# Fitting a nanobody to a lipocalin-like protein

How can a binder cover greasy side chains without stranding the polar groups between them? That was the problem posed by a lipocalin-like domain-containing protein from Chryseobacterium. Its site mixed leucines, isoleucines and aromatic rings with hydroxyls and backbone groups, which are costly to strip of water unless they find another partner.

Here was the target: MKKLLFTVFTVLSFIGCSNHDDENTQTTSNPVTTQYFHPPTWIQGKWQKDGTSLYKFTNDDFYTIAGSIETSYKSILQQGASLGATSSVPETISETVYEFTIKSGSTNAEYKFKKINSTKIEWVNYPYASTVGAFYLTKQ

And here was the starting nanobody: QVQLVETGGGLVQPGGSLRLSCTASGFDVSKQIMTWYRQAPGKQRELVAVIEPIFGVKNYTDSVRGRFTISRDNTKNMVYLQMNSLKPEDTAVYYCNVYGSPSWGQGTQVTVSS

Co-folded model of the target and the binder:
């Protein structure tokens, strides 16, 4: 069974493109600047909280995970770009910090992770950390 | 702190429709991965639908794709599950949750029977 990667255009169907899969446009080739995510090696892999997978990073992608459902943000941003949307993912990368912001239209989603050790990271800006304490993830 | 209250279940004939509602308090549904699960008698709880927070992208298990629709209303802090073309195998207690939370509400019973 193929992964439930949702790449249909439900996200952008209201942007006024009436053509199905714009067959007439030249492909603007994806220039080097369209690789959105550059996760450092230490964060690559699947990360869980108490046996529940939440996030996955690859060498060029960020995913949210819910059970068997994985949502690729590279795929969402690439599909948006092919329909004319402008997006960016400014990143801060070090040996101990990976921070990025997904910017697309009015969306401005910030994520910050800190390396604790080879199998443990902190989701530093977990929305309720000030209420319930630090949020740690462990590698699967 | 986090509370989730599911409503809208009931008895319905095969082919019918129901809309489930989830009222959330103690957190903002627009900032969380929101899910619907179901648990049939004698079975483990299974994921049914998810809506991710960044773009509101929706996803479903194969058994409900095309029949069920998850949605959210950020101003009311609510999540919904529209269930169409219901089948007897959809009979279960339905739960909404923040993905990864160990805390579960009471759920709402959906029974599909002629």
């Amino acid at each position: 069974m193929k992964k439930l990667l949702f790449t249909v255009f439900t996200v952008l169907s209201f942007i006024g493109c009436s053509n199905h899969d714009d067959e007439n446009t030249q492909t603007t080739s994806n220039p080097v600047t369209t690789q959105y995510f550059h996760p450092p090696t230490w964060i690559q892999g699947k990360w869980q909280k108490d046996g529940t997978s939440l996030y996955k990073f690859t060498n060029d992608d960020f995913y949210t995970i819910a059970g068997s459902i994985e949502t690729s943000y590279k795929s969402i941003l690439q599909q948006g770009a092919s329909l004319g949307a402008t997006s960016s993912v400014p990143e801060t990368i070090s040996e101990t910090v990976y921070e990025f912001t997904i910017k697309s239209g009015s969306t401005n989603a910030e994520y910050k992770f800190k390396k604790i050790n080879s199998t443990k990271i902190e989701w530093v800006n977990y929305p309720y950390a000030s209420t319930v304490g630090a949020f740690y993830l462990t590698k699967q | 702190q986090v509370q989730l209250v599911e409503t809208g279940g009931g008895l319905v004939q095969p082919g019918g429709s129901l809309r489930l509602s989830c009222t959330a308090s103690g957190f903002d549904v627009s900032k969380q991965i929101m899910t619907w699960y179901r648990q049939a008698p004698g079975k483990q709880r299974e994921l049914v639908a998810v809506i991710e927070p960044i773009f509101g992208v929706k996803n479903y298990t194969d058994s409900v794709r095309g029949r069920f629709t998850i949605s959210r209303d950020n101003t009311k802090n609510m999540v919904y599950l529209q269930m169409n073309s219901l089948k007897p195998e959809d009979t279960a207690v339905y739960y909404c949750n923040v993905y990864g939370s160990p805390s579960w509400g009471q759920g709402t019973q959906v029974t599909v029977s002629s």

Every structure and binding change that follows was computed, not measured. Residues were numbered sequentially along each chain, without an antibody scheme.

At the outset, the binder's CDR2 loop laid I54 and F55 around target Y73. In CDR3, Y99 lay against target L54, I65 and A66, while CDR1 reached target Y128. A script chose the mutations, and each mutant was built from and compared with the best design so far, the reference. Only improvements were carried forward.

## 1. K58→T

Our model estimated that K58→T boosted binding. The CDR2 lysine had only grazed target F6, and threonine made no lasting contact, so the contacts did not explain the gain. This mutant became the reference.

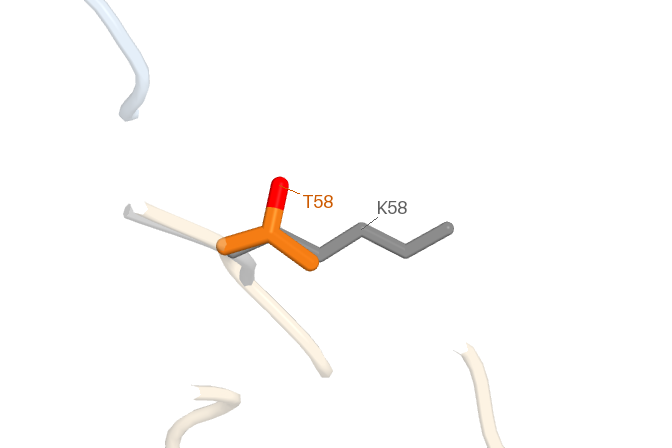
K58→T, with the old side chain gray and the new one orange; target residues, blue in close-ups, were too distant to draw here. The close-ups each come from a single predicted structure, whose polar contacts are dashed; the text goes by what most predictions agree on, which may be fewer bonds.

## 2. G56→D

For G56→D, predicted binding improved over the reference. Neither residue held a steady target contact from this CDR2 position, but the pose shifted. Binder E52 gained a hydrogen bond to target T64, and binder F55 reached target G80 and A85, while binder F27 and V50 lost packing. Aspartate, less flexible than glycine, may have acted through the loop's shape. It was kept.

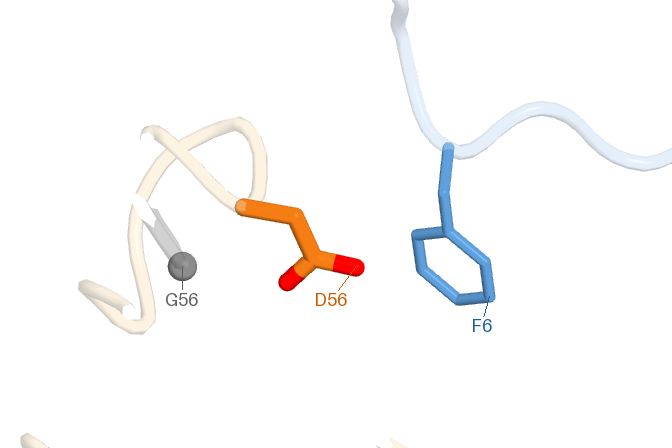
G56→D, shown with target F6.

## 3. F55→L and Y99→G

With F55→L and Y99→G in place, the binder was predicted to roughly match the reference. Leucine gave up the ring's contacts with target I76, L77, G80 and A85, kept S104, and gained a backbone hydrogen bond to T107. Glycine lost nearly all of the tyrosine's contacts. New packing by binder Q32, P53 and I54 may have compensated. Neither mutation was kept.

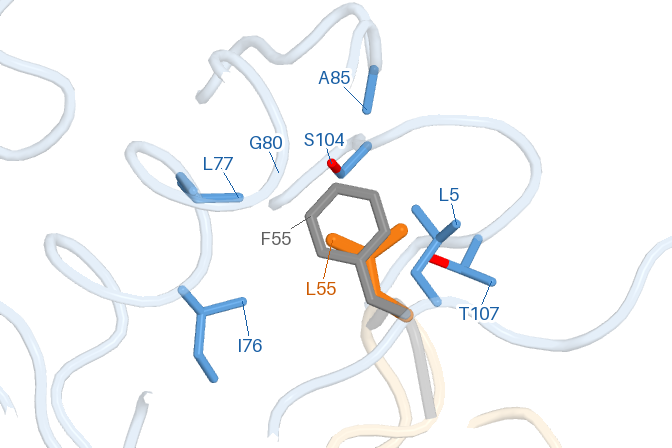
F55→L, shown with target I76, L77, G80, A85, S104 and T107.

## 4. Q32→W

By our model's estimate, Q32→W left binding essentially unchanged. In CDR1, glutamine had brushed target P127, whereas tryptophan covered N125, Y126 and P127. Extra contact brought no evident benefit, and the reference stood.

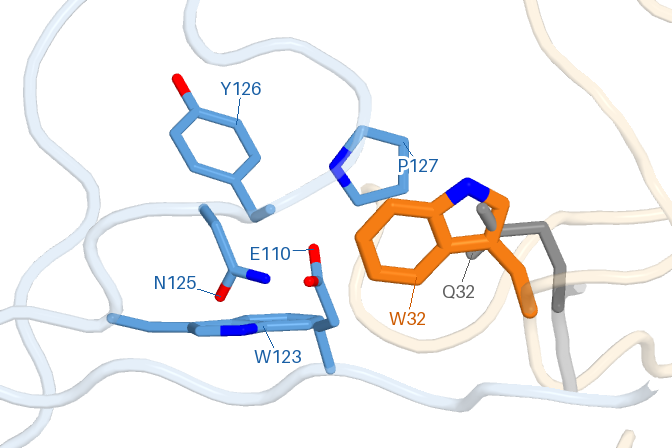
Q32→W, shown with target N125, Y126 and P127.

## 5. P53→E and V57→A

For P53→E with V57→A, computed binding rose above that of the reference. Proline had scarcely met the target, but glutamate hydrogen-bonded to target Y73 and Y111 and rested against A109 and Y111. Tyrosine hydroxyls are good donors to a carboxylate, which offered a plausible explanation. Alanine, also in CDR2, preserved valine's contact with target I76. Both were kept, though their contributions could not be separated.

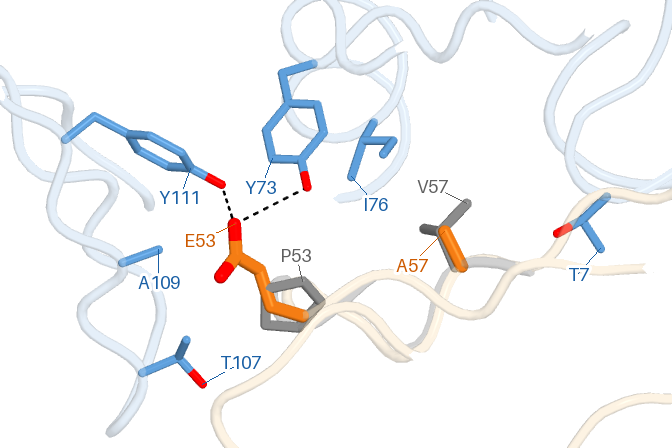
P53→E and V57→A, shown with target Y73, I76, A109 and Y111.

## 6. G100→A

Carrying G100→A, the binder appeared in the model to equal the reference. This CDR3 position kept its backbone hydrogen bond to target Y126, and the added methyl group met target L54 and W123. Packing elsewhere was both gained and lost, perhaps cancelling out. Glycine stayed.

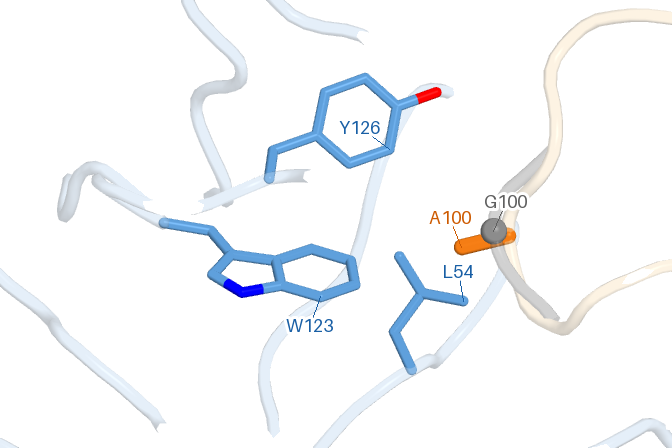
G100→A, shown with target L54, W123 and Y126.

## 7. I33→L

Our model estimated that I33→L sharply diminished binding. Both isomers touched target T64 from CDR1, and the only loss was binder E53's packing against target Y111, which hardly explained so large a drop. Isoleucine branches closer to the backbone, and that shape may have supported the neighboring loop. I33 remained.

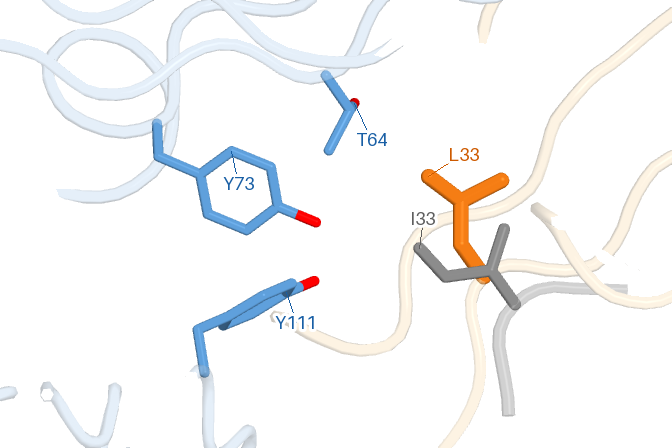
I33→L, shown with target T64, Y73 and Y111.

## 8. Y99→G

For Y99→G alone, predicted binding fell far below that of the reference. Tyrosine had covered target L54, Y55, I65 and A66 and hydrogen-bonded to the backbone of L54 and I65. Glycine merely skimmed target W123, probably leaving those strands uncovered, and was rejected. The same mutation had been tolerated alongside F55→L in an earlier design, so its cost apparently depended on the rest of the binder.

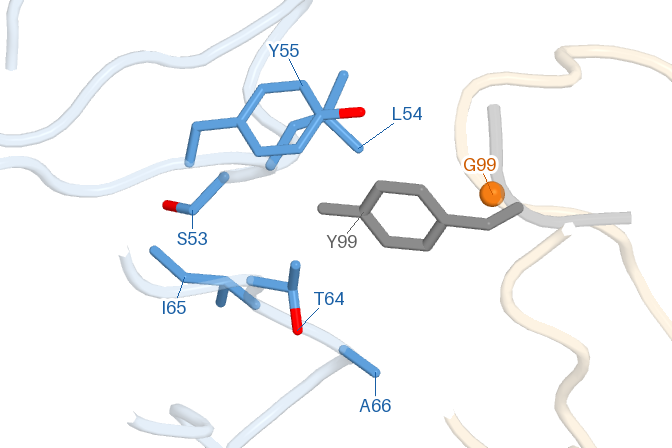
Y99→G, shown with target L54, Y55, I65 and A66.

## 9. S101→Y

With S101→Y in place, the binder was predicted to outbind the reference. Serine in CDR3 had touched only target Y128, while tyrosine also reached V132. Binder F27, Q32 and V98 gained contacts with target Y128 too, although P102 lost its own. The larger ring plausibly helped bury this nonpolar patch, and it joined the reference.

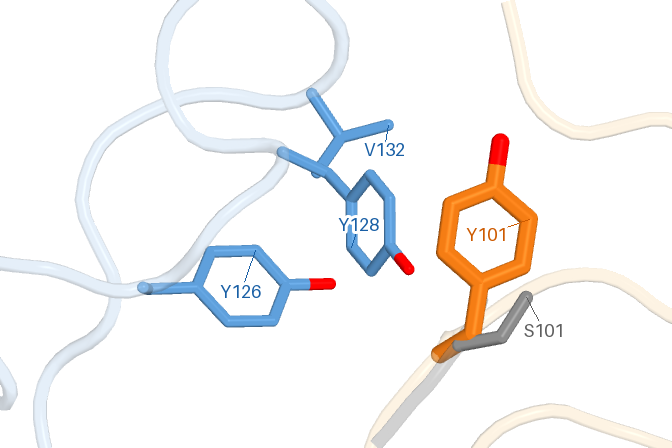
S101→Y, shown with target Y126, Y128 and V132.

## 10. G100→P

After G100→P, modelled binding held about steady. Proline retained the backbone hydrogen bond to target Y126 and added packing against L54, W123, Y126 and F135. Next door, however, binder Y99 lost its hydrogen bond to target L54 and its contact with target Y55. The trade seemed even, and the reference was unchanged.

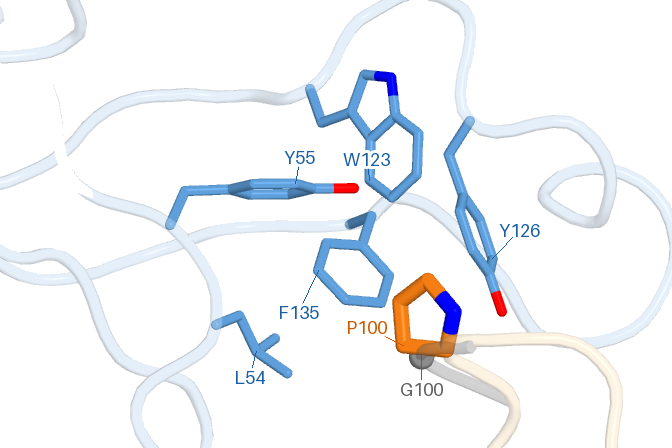
G100→P, shown with target L54, W123, Y126 and F135.

## 11. G100→F and Y101→F

Our model estimated that G100→F with Y101→F weakened binding. Binder F100 kept the backbone hydrogen bond and added contacts with target T52, L54 and F135. Binder F101 stayed on target Y128 but lost V132. Either the new bulk or the missing hydroxyl could have been responsible, and both mutations were dropped.

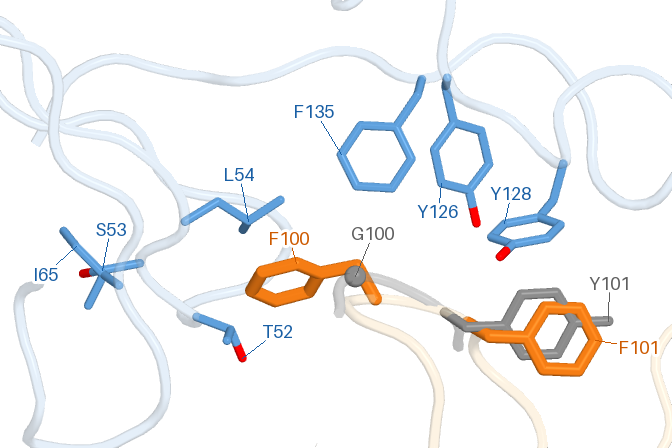
G100→F and Y101→F, shown with target T52, L54, Y126, Y128 and F135.

## 12. E52→N and Y99→F

For E52→N with Y99→F, predicted binding improved on the reference. In CDR2, glutamate had hydrogen-bonded to target T64, T71 and Y73. Asparagine kept only the bond to Y73, while still lying against Y73 and I76. Phenylalanine surrendered tyrosine's bonds to the target backbone, stayed on target L54 and Y55, and exchanged I65 and A66 for T64 and W123.

Why might losing hydrogen bonds help? Burying a charge or a hydroxyl costs hydration, and perhaps those bonds had not repaid it. Neither mutation could be credited alone, and both went forward.

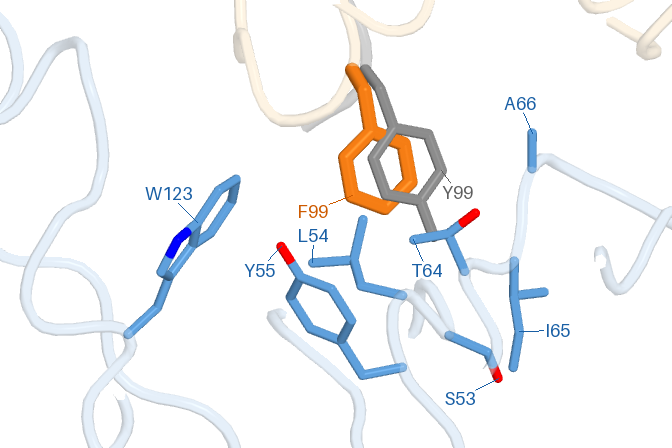
Y99→F, shown with target L54, Y55, T64, I65, A66 and W123.

## 13. I54→T and F99→T

With I54→T and F99→T in place, the binder was predicted to underperform the reference. In CDR2, T54 still met target Y73 and I76 but lost I102. Of the ring's former partners, binder T99 retained only target L54. Both mutations removed nonpolar surface, a likely cause, and neither was kept.

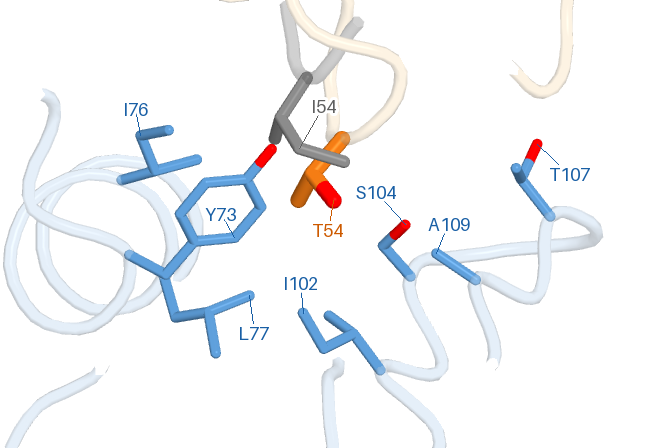
I54→T, shown with target Y73, I76 and I102.

## 14. F99→L and G100→Q

The model indicated that F99→L with G100→Q reduced binding. Leucine lost the ring's packing and only brushed target T64 and A66. Glutamine kept the backbone bond to target Y126 and reached L54 and W123. Leucine may have been a poor substitute for a flat ring, or the amide may have disliked its greasy neighbors. The pair was discarded.

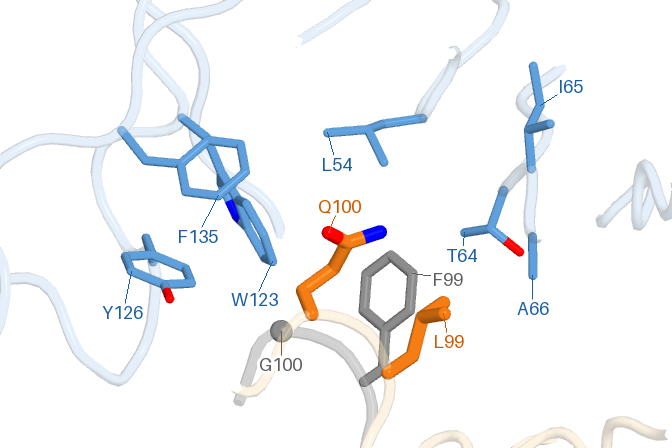
F99→L and G100→Q, with the old binder laid onto the new pose, beside target L54, T64, A66, W123 and Y126.

## 15. I33→V and V50→T

For I33→V with V50→T, computed binding stayed about level with the reference. Valine lost the contact with target T64 and just grazed Y73. Position 50, in CDR2, remained marginal, near target I69. Valine shares isoleucine's early branching, which might explain why this pair fared better than I33→L. The reference stood.

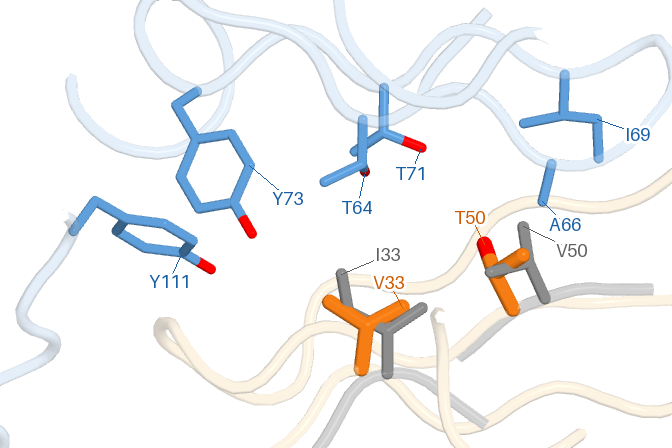
I33→V and V50→T, shown with target T64, A66, I69, T71 and Y73.

## 16. F55→Y

With F55→Y in place, the binder was expected to bind about as well as the reference. The CDR2 ring still lay against target I76, G80, A85 and S104, though no longer L77. Its hydroxyl found no hydrogen-bond partner on the target, and phenylalanine was retained.

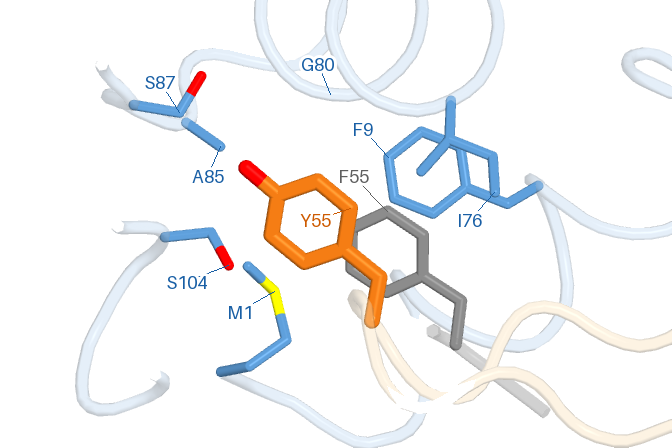
F55→Y, shown with target I76, G80, A85 and S104.

## What this target wanted

The best design was mutant 12, predicted to bind far better than the start. It carried E52→N, P53→E, G56→D, V57→A, K58→T, Y99→F and S101→Y.

Its sequence was: QVQLVETGGGLVQPGGSLRLSCTASGFDVSKQIMTWYRQAPGKQRELVAVINEIFDATNYTDSVRGRFTISRDNTKNMVYLQMNSLKPEDTAVYYCNVFGYPSWGQGTQVTVSS

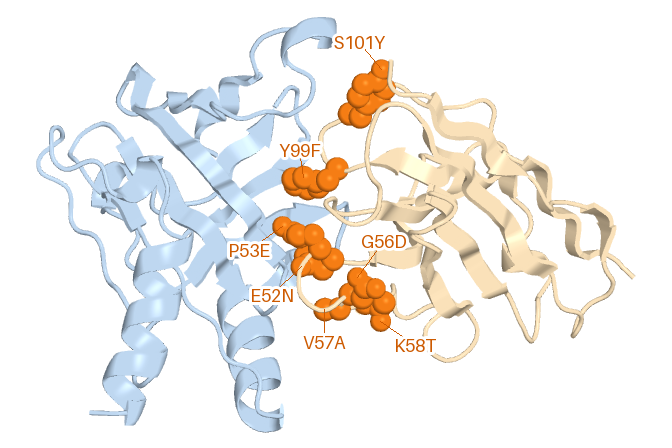
The whole final complex, with the target pale blue, the binder pale orange and side chains that differ from the start as orange spheres.

The predictions favored an interface carried by CDR2 and CDR3. In CDR2, that meant hydrophobic I54 and F55 against the target helix around I76, beside polar N52 and E53 to pair with the target's tyrosine hydroxyls. Binder D56 and T58 helped without steady contacts of their own.

In CDR3, they favored aromatic rings: F99 against target L54, Y55 and W123, and Y101 against target Y128. Between them, glycine sufficed for the backbone hydrogen bond to target Y126, with alanine and proline tolerated.

They argued against leucine at binder position 33 and, in most settings, against removing the ring at 99. Bulky residues at 100 and threonine at 54 were suspect too, though tested only in pairs. Simply adding contacts did not reliably improve predicted binding.